# Design review: a minibinder against a family 2 glycosyl transferase

The starting design is a 64-residue minibinder that lays two helices against a largely helical surface of a family 2 glycosyl transferase from Hyphomicrobiales. All structures and binding effects here are computed predictions, with no experimental measurement behind them.

Target sequence: MITVLLSAPEDAQHLARSLTALVPAAVEGLVRDAYVVGSPNEEIEAVADAAGAELIGREALTETIASSRGEWLLLMEGGARPLDGWMTAVREWMEEPGSGAASFTLAGKSKKLFGFLEREEPLRRGVLLRKADMAAAGATDDLRSLARGQSTKRLSARMAPPA

Starting binder: EPPPKTWAGKANARLKKALGYEEDPDNPAFKSAGAEWMEEELMRLVRRLRRRAAGLPENPDDAD

In silico complex, binder last:
Amino acid sequence: MITVLLSAPEDAQHLARSLTALVPAAVEGLVRDAYVVGSPNEEIEAVADAAGAELIGREALTETIASSRGEWLLLMEGGARPLDGWMTAVREWMEEPGSGAASFTLAGKSKKLFGFLEREEPLRRGVLLRKADMAAAGATDDLRSLARGQSTKRLSARMAPPA
Amino acid sequence: EPPPKTWAGKANARLKKALGYEEDPDNPAFKSAGAEWMEEELMRLVRRLRRRAAGLPENPDDAD
Repeated sequence: MITVLLSAPEDAQHLARSLTALVPAAVEGLVRDAYVVGSPNEEIEAVADAAGAELIGREALTETIASSRGEWLLLMEGGARPLDGWMTAVREWMEEPGSGAASFTLAGKSKKLFGFLEREEPLRRGVLLRKADMAAAGATDDLRSLARGQSTKRLSARMAPPA
Repeated sequence: EPPPKTWAGKANARLKKALGYEEDPDNPAFKSAGAEWMEEELMRLVRRLRRRAAGLPENPDDAD
């Protein structure tokens, strides 16, 4: 079903919260793989390893995506947490014939602060795309750029920002 | 026969071991208990690493 790719956060406790939020998806079989993308960091590596995920460098991103087991990719920032109802919304999206890339709705005060700022980085919202569509786009070494390159429709699913 | 290589396979194996039973994966209580356990374990790990880096005892334990 899904391979999750998380950008490594500065604070390893943020990573712990993201991986925790994904536990129900692992139990249901919705998420099959999870990778953390970032520079070497002892705390990040330890948290990833303890949760069963792997910290990879940016240079390994294209190959890691290719060998991963999800037909879909979920790109998100480490520390972000998908909120209640997200698994149903994602399953329904993936079941629609011809569905393309989609973005979550960023939760909380970001909408209140700056609707304008919500568009700065699609990665903060979370971006769901077919792996096959990424493969046609060619090599990548940056989750932020990969997310920016997607033309997305908005899901009702919400994403809590790194906190 | 090699063990699961996916994140989901590893996470489920750890949850089963920690919670001590086989569960219906659709059971909301198992998913919430599993998530709660995972968060506690990962946070304890981070605190332990930070105490070690600061030269403190890794487990301030016992006391109780």

The binder's first helix sets Trp7 among target residues including Leu22, Ala26, Val31 and Ala53. Its second helix runs Met38, Leu42 and Met43 along an alanine-rich face of the target. On either side of these, binder Lys31 forms a salt bridge with target Glu28, and binder Arg50 pairs with target Asp11 and Glu43.

## Step 1: Trp7Gln and Met38Leu

What Trp7Gln and Met38Leu do to predicted binding is weaken it. In the starting design, binder Trp7 covers a broad, mostly nonpolar patch, and Met38 rests on target Val23 and Ala51. The variant has no reliable pose. A smaller, polar glutamine plausibly suits that patch poorly, but the two effects cannot be separated.

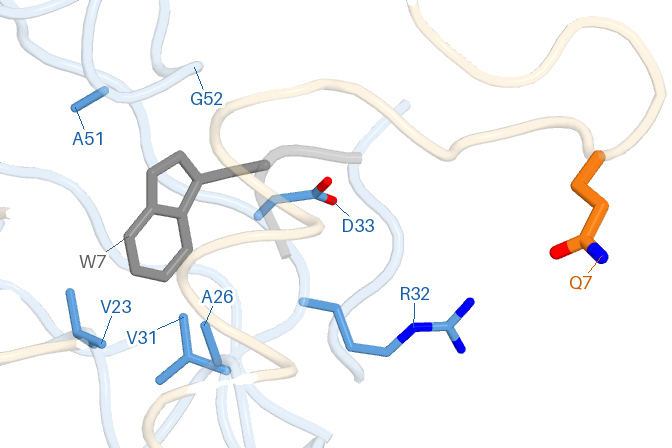
Trp7Gln laid onto the earlier pose, with the old side chain gray, the new one orange, and target residues including Ala26, Val31 and Ala51 blue. In every panel, a dashed line is a polar contact in that particular model; only those that persist from model to model count as bonds in the text.

## Step 2: Asn12Ser

Asn12Ser is worth a look, because it impairs modelled binding. Binder Asn12 hydrogen-bonds to the backbone of target Ala26. Serine may be too short to do the same, though the variant cannot be placed well enough to check.

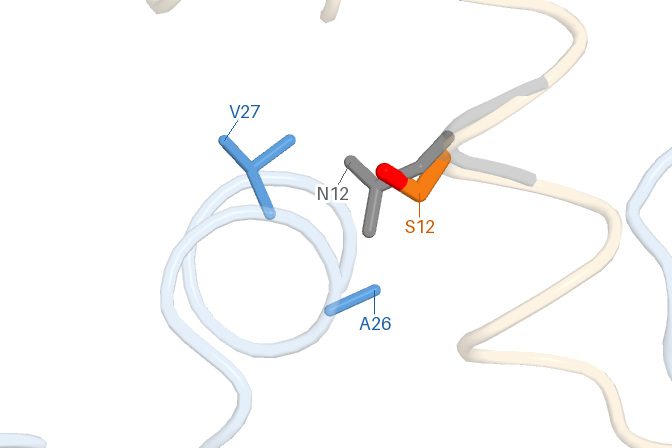
Asn12Ser beside target Ala26 and Val27.

## Step 3: Thr6Tyr and Met38Ser

Set against the incumbent, still the starting design, the variant with Thr6Tyr and Met38Ser is predicted to bind far more weakly. Binder Thr6 lies in a loop touching target Arg69, and no dependable pose shows what tyrosine does there. Serine probably gives up methionine's nonpolar contact with target Val23 and Ala51, but either replacement could be responsible.

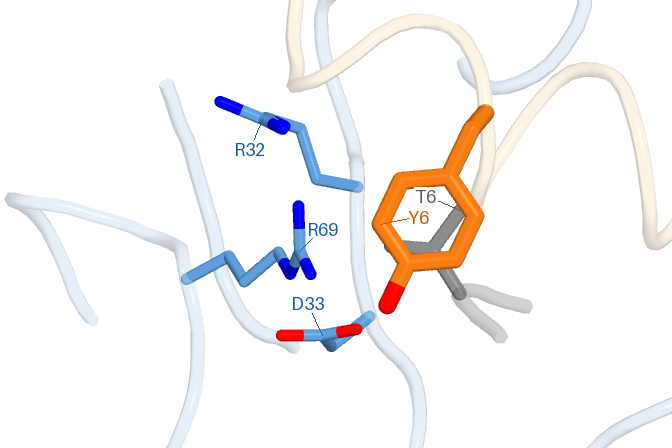
Thr6Tyr laid onto the earlier pose, with target Arg32, Asp33 and Arg69.

## Step 4: Phe30Asn and Glu39Leu

For Phe30Asn with Glu39Leu, the computed effect is about neutral, and neither is kept. Binder Leu39 reaches target Ala16 and Arg17 as well as Thr20, while Asn30 gives up phenylalanine's contact with target Val27. The first helix also loses hydrogen bonds to target Arg32 and Ala51. Gains and losses may cancel.

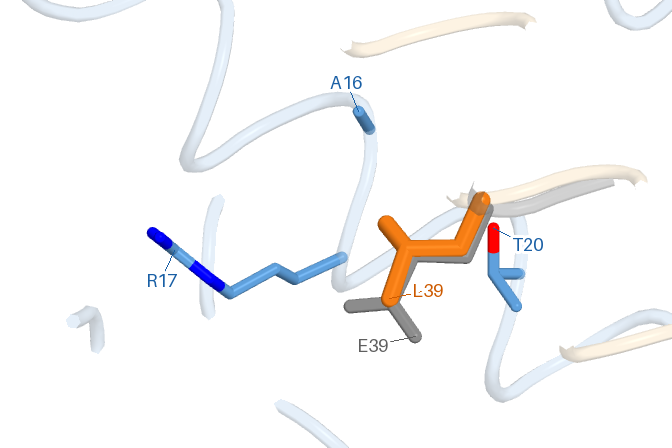
Glu39Leu with target Ala16, Arg17 and Thr20.

## Step 5: Pro25Val

Put simply, Pro25Val is expected to make this binder stick less tightly. Binder Pro25 only grazes target Val27, and the variant's placement is uncertain, so contacts do not explain the loss. Proline's rigidity may help shape the loop between the helices.

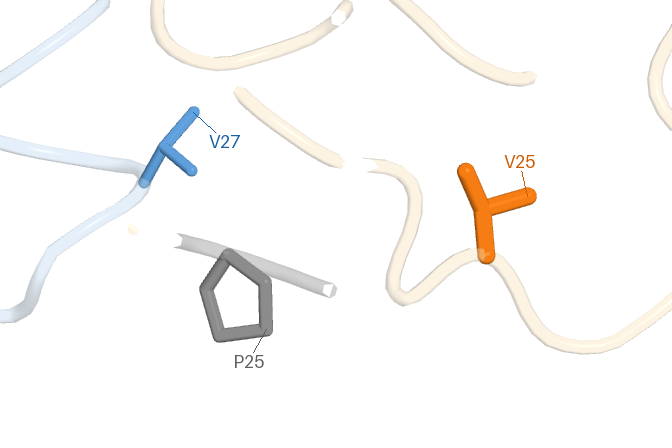
Pro25Val laid onto the earlier pose, near target Val27.

## Step 6: Ala11Val

Ala11Val greatly improves predicted binding and gives a new incumbent. On the binder's first helix, Ala11 scarcely reaches target Ala26 and Ala51, whereas valine sits against target Val23 and Ala26. Its two extra carbons appear to fill a small nonpolar gap. Elsewhere, binder Arg50 gains contact with target Gln13, and binder Thr6 leaves target Arg69.

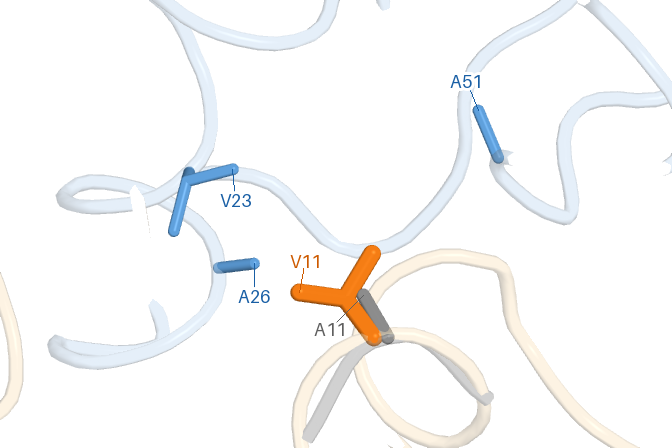
Ala11Val with target Val23, Ala26 and Ala51.

## Step 7: Val11Arg

What Val11Arg does to modelled binding is weaken it sharply. Arginine keeps the contact with target Val23 but loses Ala26, and binder Trp7 and Asn12 each lose a hydrogen bond to the target's backbone. A long, charged side chain seems ill suited to this small nonpolar space.

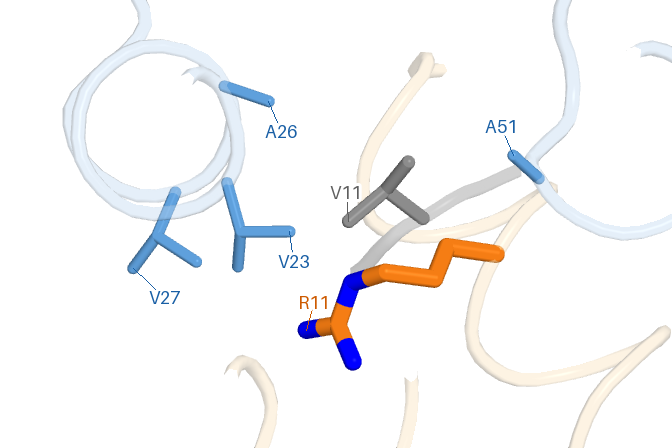
Val11Arg with target Val23, Ala26, Val27 and Ala51.

## Step 8: Val11Trp

Val11Trp deserves a look, because it severely impairs predicted binding. Tryptophan also keeps only target Val23. Some contacts appear elsewhere, but the second helix loses a hydrogen bond to target Thr20 and its packing between binder Met43 and target Ala16. With alanine, arginine and tryptophan all well behind valine, nonpolar character apparently has to come in a fitting size. Val11 stays.

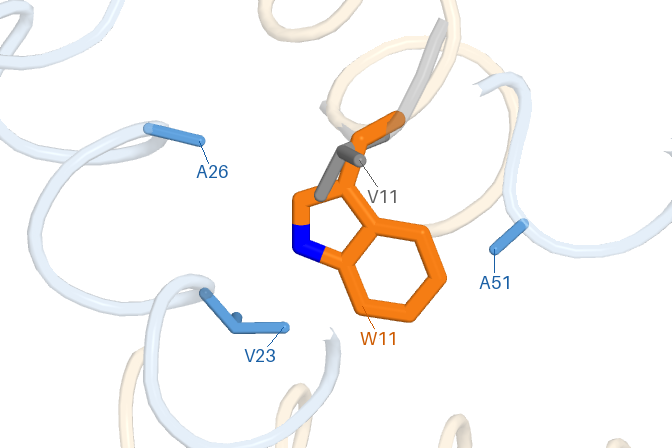
Val11Trp with target Val23, Ala26 and Ala51.

## Step 9: Trp7Phe and Glu58Pro

Set against the incumbent, the variant with Trp7Phe and Glu58Pro is predicted to bind more tightly, and both replacements carry forward. Binder Phe7 keeps tryptophan's packing partners and its backbone hydrogen bond with target Arg32, and trades the hydrogen bond to target Ala51 for packing against that residue. Binder position 58, in a loop, has no lasting target contact before or after. The contacts point toward the ring's fit, but neither replacement is tested alone.

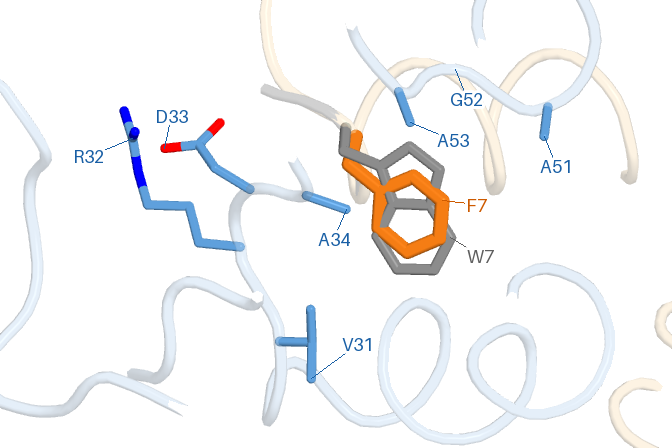
Trp7Phe among target residues including Val31, Arg32, Ala51 and Ala53.

## Step 10: Glu39Lys

For Glu39Lys, the computed effect is roughly neutral, and the incumbent stands. Both residues lie against target Thr20. Since reversing the charge changes so little, charge probably matters little at binder position 39.

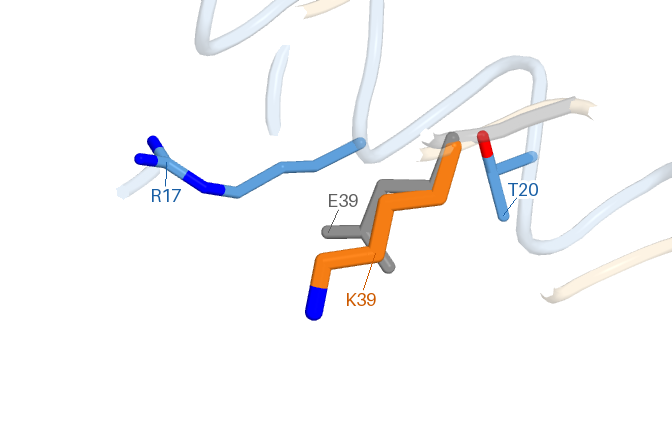
Glu39Lys with target Arg17 and Thr20.

## Step 11: Glu23Pro and Glu41His

Put simply, Glu23Pro and Glu41His make the modelled binder stick more tightly, and both join the incumbent. Neither glutamate holds a steady target contact, while Pro23 brushes target Val27 and His41 brushes target Ala50. Binder Pro25 now settles against target Val27, although binder Asn12 loses its hydrogen bond. A stiffer loop could contribute, as could less negative charge near target Glu28 and Asp49, so the credit stays with the pair.

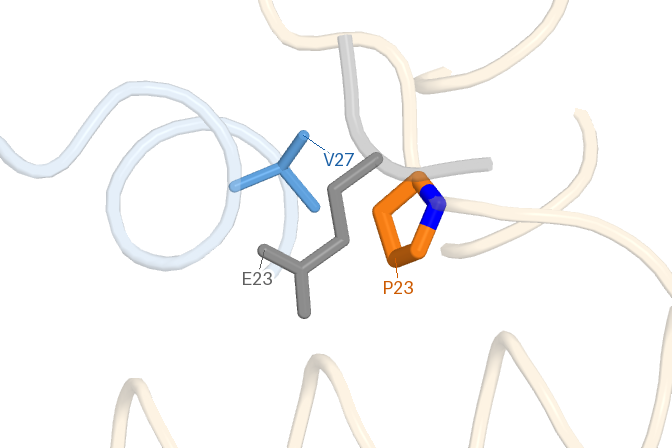
Glu23Pro near target Val27.

## Step 12: Ala8Asp and Arg14Leu

Ala8Asp with Arg14Leu has little effect on predicted binding, and neither is kept. Binder Asp8 gains a salt bridge with target Arg32 but loses the backbone hydrogen bond to it. Leucine cannot make binder Arg14's hydrogen bonds to the backbone of target Asp49 and Ala50, and binder Phe7 loses contact with target Ala51 and Ala53. The new charge pair may merely offset these losses.

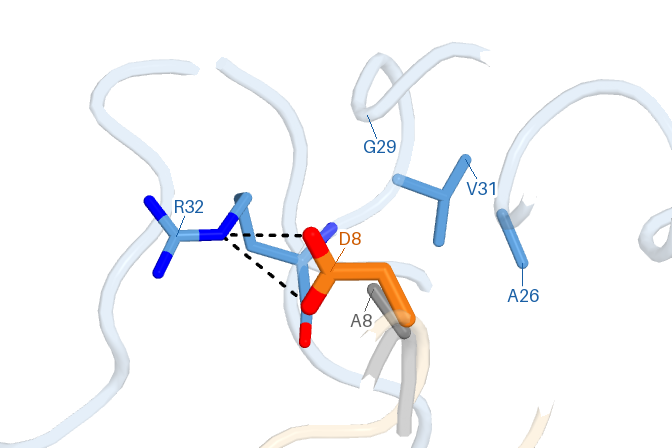
Ala8Asp with target Ala26, Gly29, Val31 and Arg32.

## Step 13: Leu49Met

What Leu49Met does to expected binding is leave it about as it is, so leucine stays. Late in the binder's second helix, leucine touches target Glu43, and methionine adds target Glu42 and Ala46. Extra nonpolar contact with such an acidic patch may be worth little.

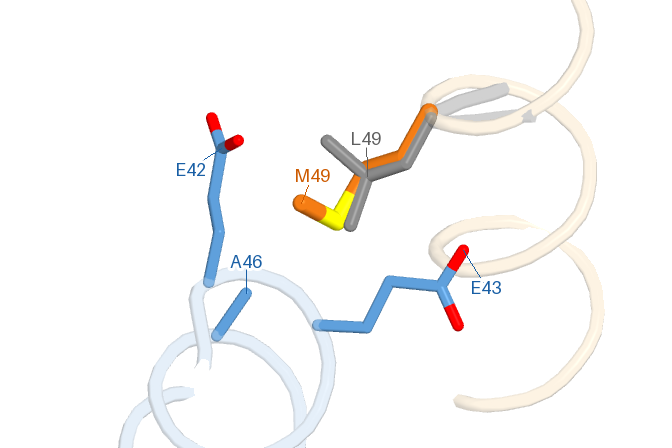
Leu49Met with target Glu42, Glu43 and Ala46.

## Step 14: Ala8Asp and Arg50Ser

Ala8Asp with Arg50Ser is worth a look, because it hardly moves predicted binding. This time binder Asp8 holds target Arg32 by both a salt bridge and the backbone hydrogen bond. Binder Ser50 gives up the salt bridges to target Asp11 and Glu43, and Phe7 again loses target Ala51. One charge pairing may compensate for the other, or both may matter little. The incumbent is unchanged.

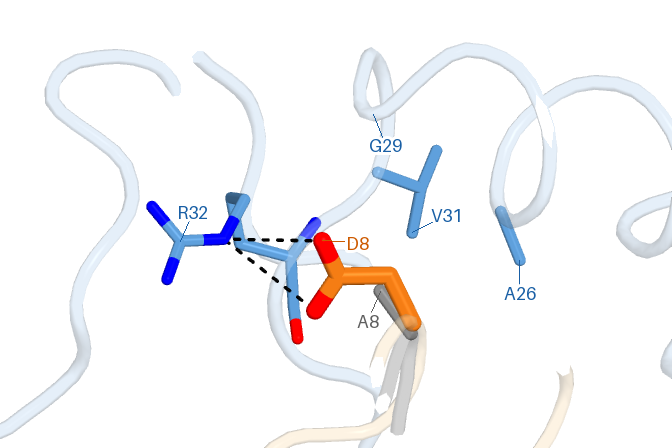
Ala8Asp beside target Ala26, Gly29, Val31 and Arg32.

## Step 15: Tyr21Val

Compared side by side, the Tyr21Val variant and the incumbent are predicted to bind about equally. Neither residue at this binder loop position steadily touches the target, which fits the result. Tyrosine stays.

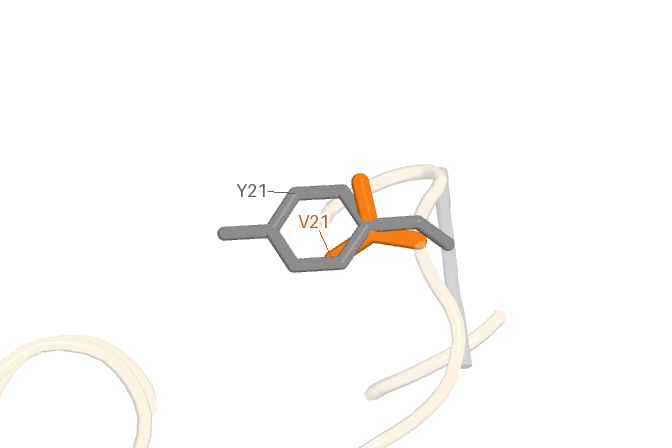
Tyr21Val, with no target residue close enough to draw.

## Step 16: Leu45Tyr and Val46Arg

For Leu45Tyr with Val46Arg, the computed effect on binding is unfavorable. Binder Tyr45 keeps target Ala46 but swaps target Val47 for Ala50. Binder Arg46 keeps target Gln13 and adds target Val47 and a salt bridge to Glu43. Despite these and a few other gains, binder Ala35 and Glu39 lose contact with target Val23 and Thr20, respectively. The added bulk may shift the second helix, though neither replacement can be singled out.

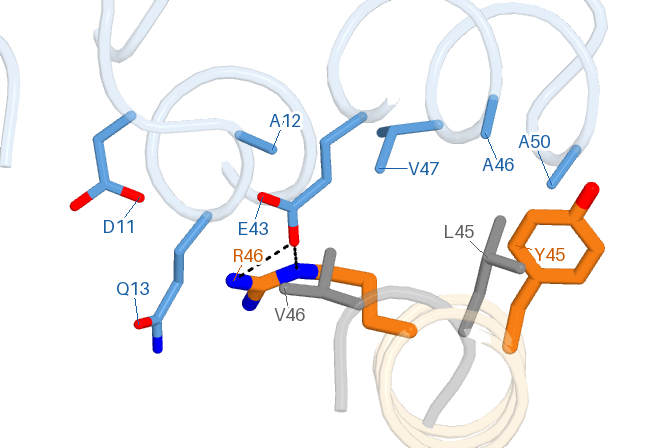
Leu45Tyr and Val46Arg with target residues including Gln13, Glu43, Ala46, Val47 and Ala50.

## The final design and what the target wants

The best design carries Trp7Phe, Ala11Val, Glu23Pro, Glu41His and Glu58Pro. It is predicted to bind far better than the start, and its interface is modelled with confidence.

Final binder: EPPPKTFAGKVNARLKKALGYEPDPDNPAFKSAGAEWMEEHLMRLVRRLRRRAAGLPPNPDDAD

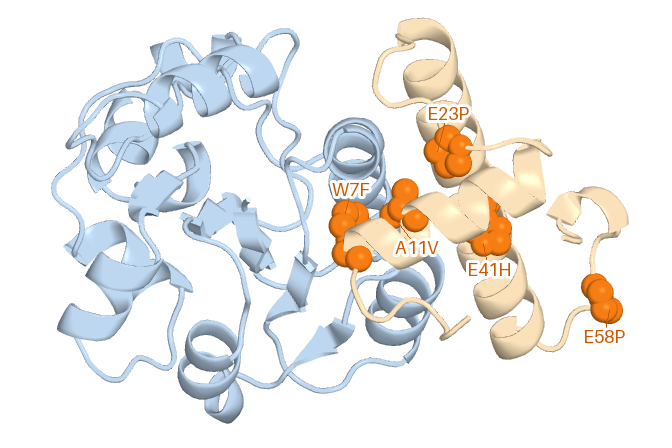
The final complex, with the target pale blue, the binder pale orange, and side chains that differ from the start as orange spheres.

The predictions favor nonpolar side chains sized to the target's surface around Val23, Ala26 and Ala51. The clearest preference is for compact valine at binder position 11. Binder position 7 has the broadest contacts and appears to suit an aromatic ring, with phenylalanine in the best design and the backbone at positions 7 and 8 bonded to target Arg32. The predictions also favor proline at binder position 25, beside target Val27, and asparagine over serine at binder position 12.

On the binder's second helix, Met38, Leu42, Met43, Leu45 and Val46 form the nonpolar face, flanked by salt bridges from Lys31 and Arg50. None of these is varied alone, so the case for each rests mainly on its modelled contacts. Binder positions 21, 39 and 49 tolerate the replacements tried.

The predictions argue against bulky residues at position 11 and, less directly, against small or polar residues at 7 and 38 and added bulk at 45 and 46 together. An extra contact or salt bridge is not enough by itself to expect tighter binding, so each is best weighed against what the rest of the interface gives up.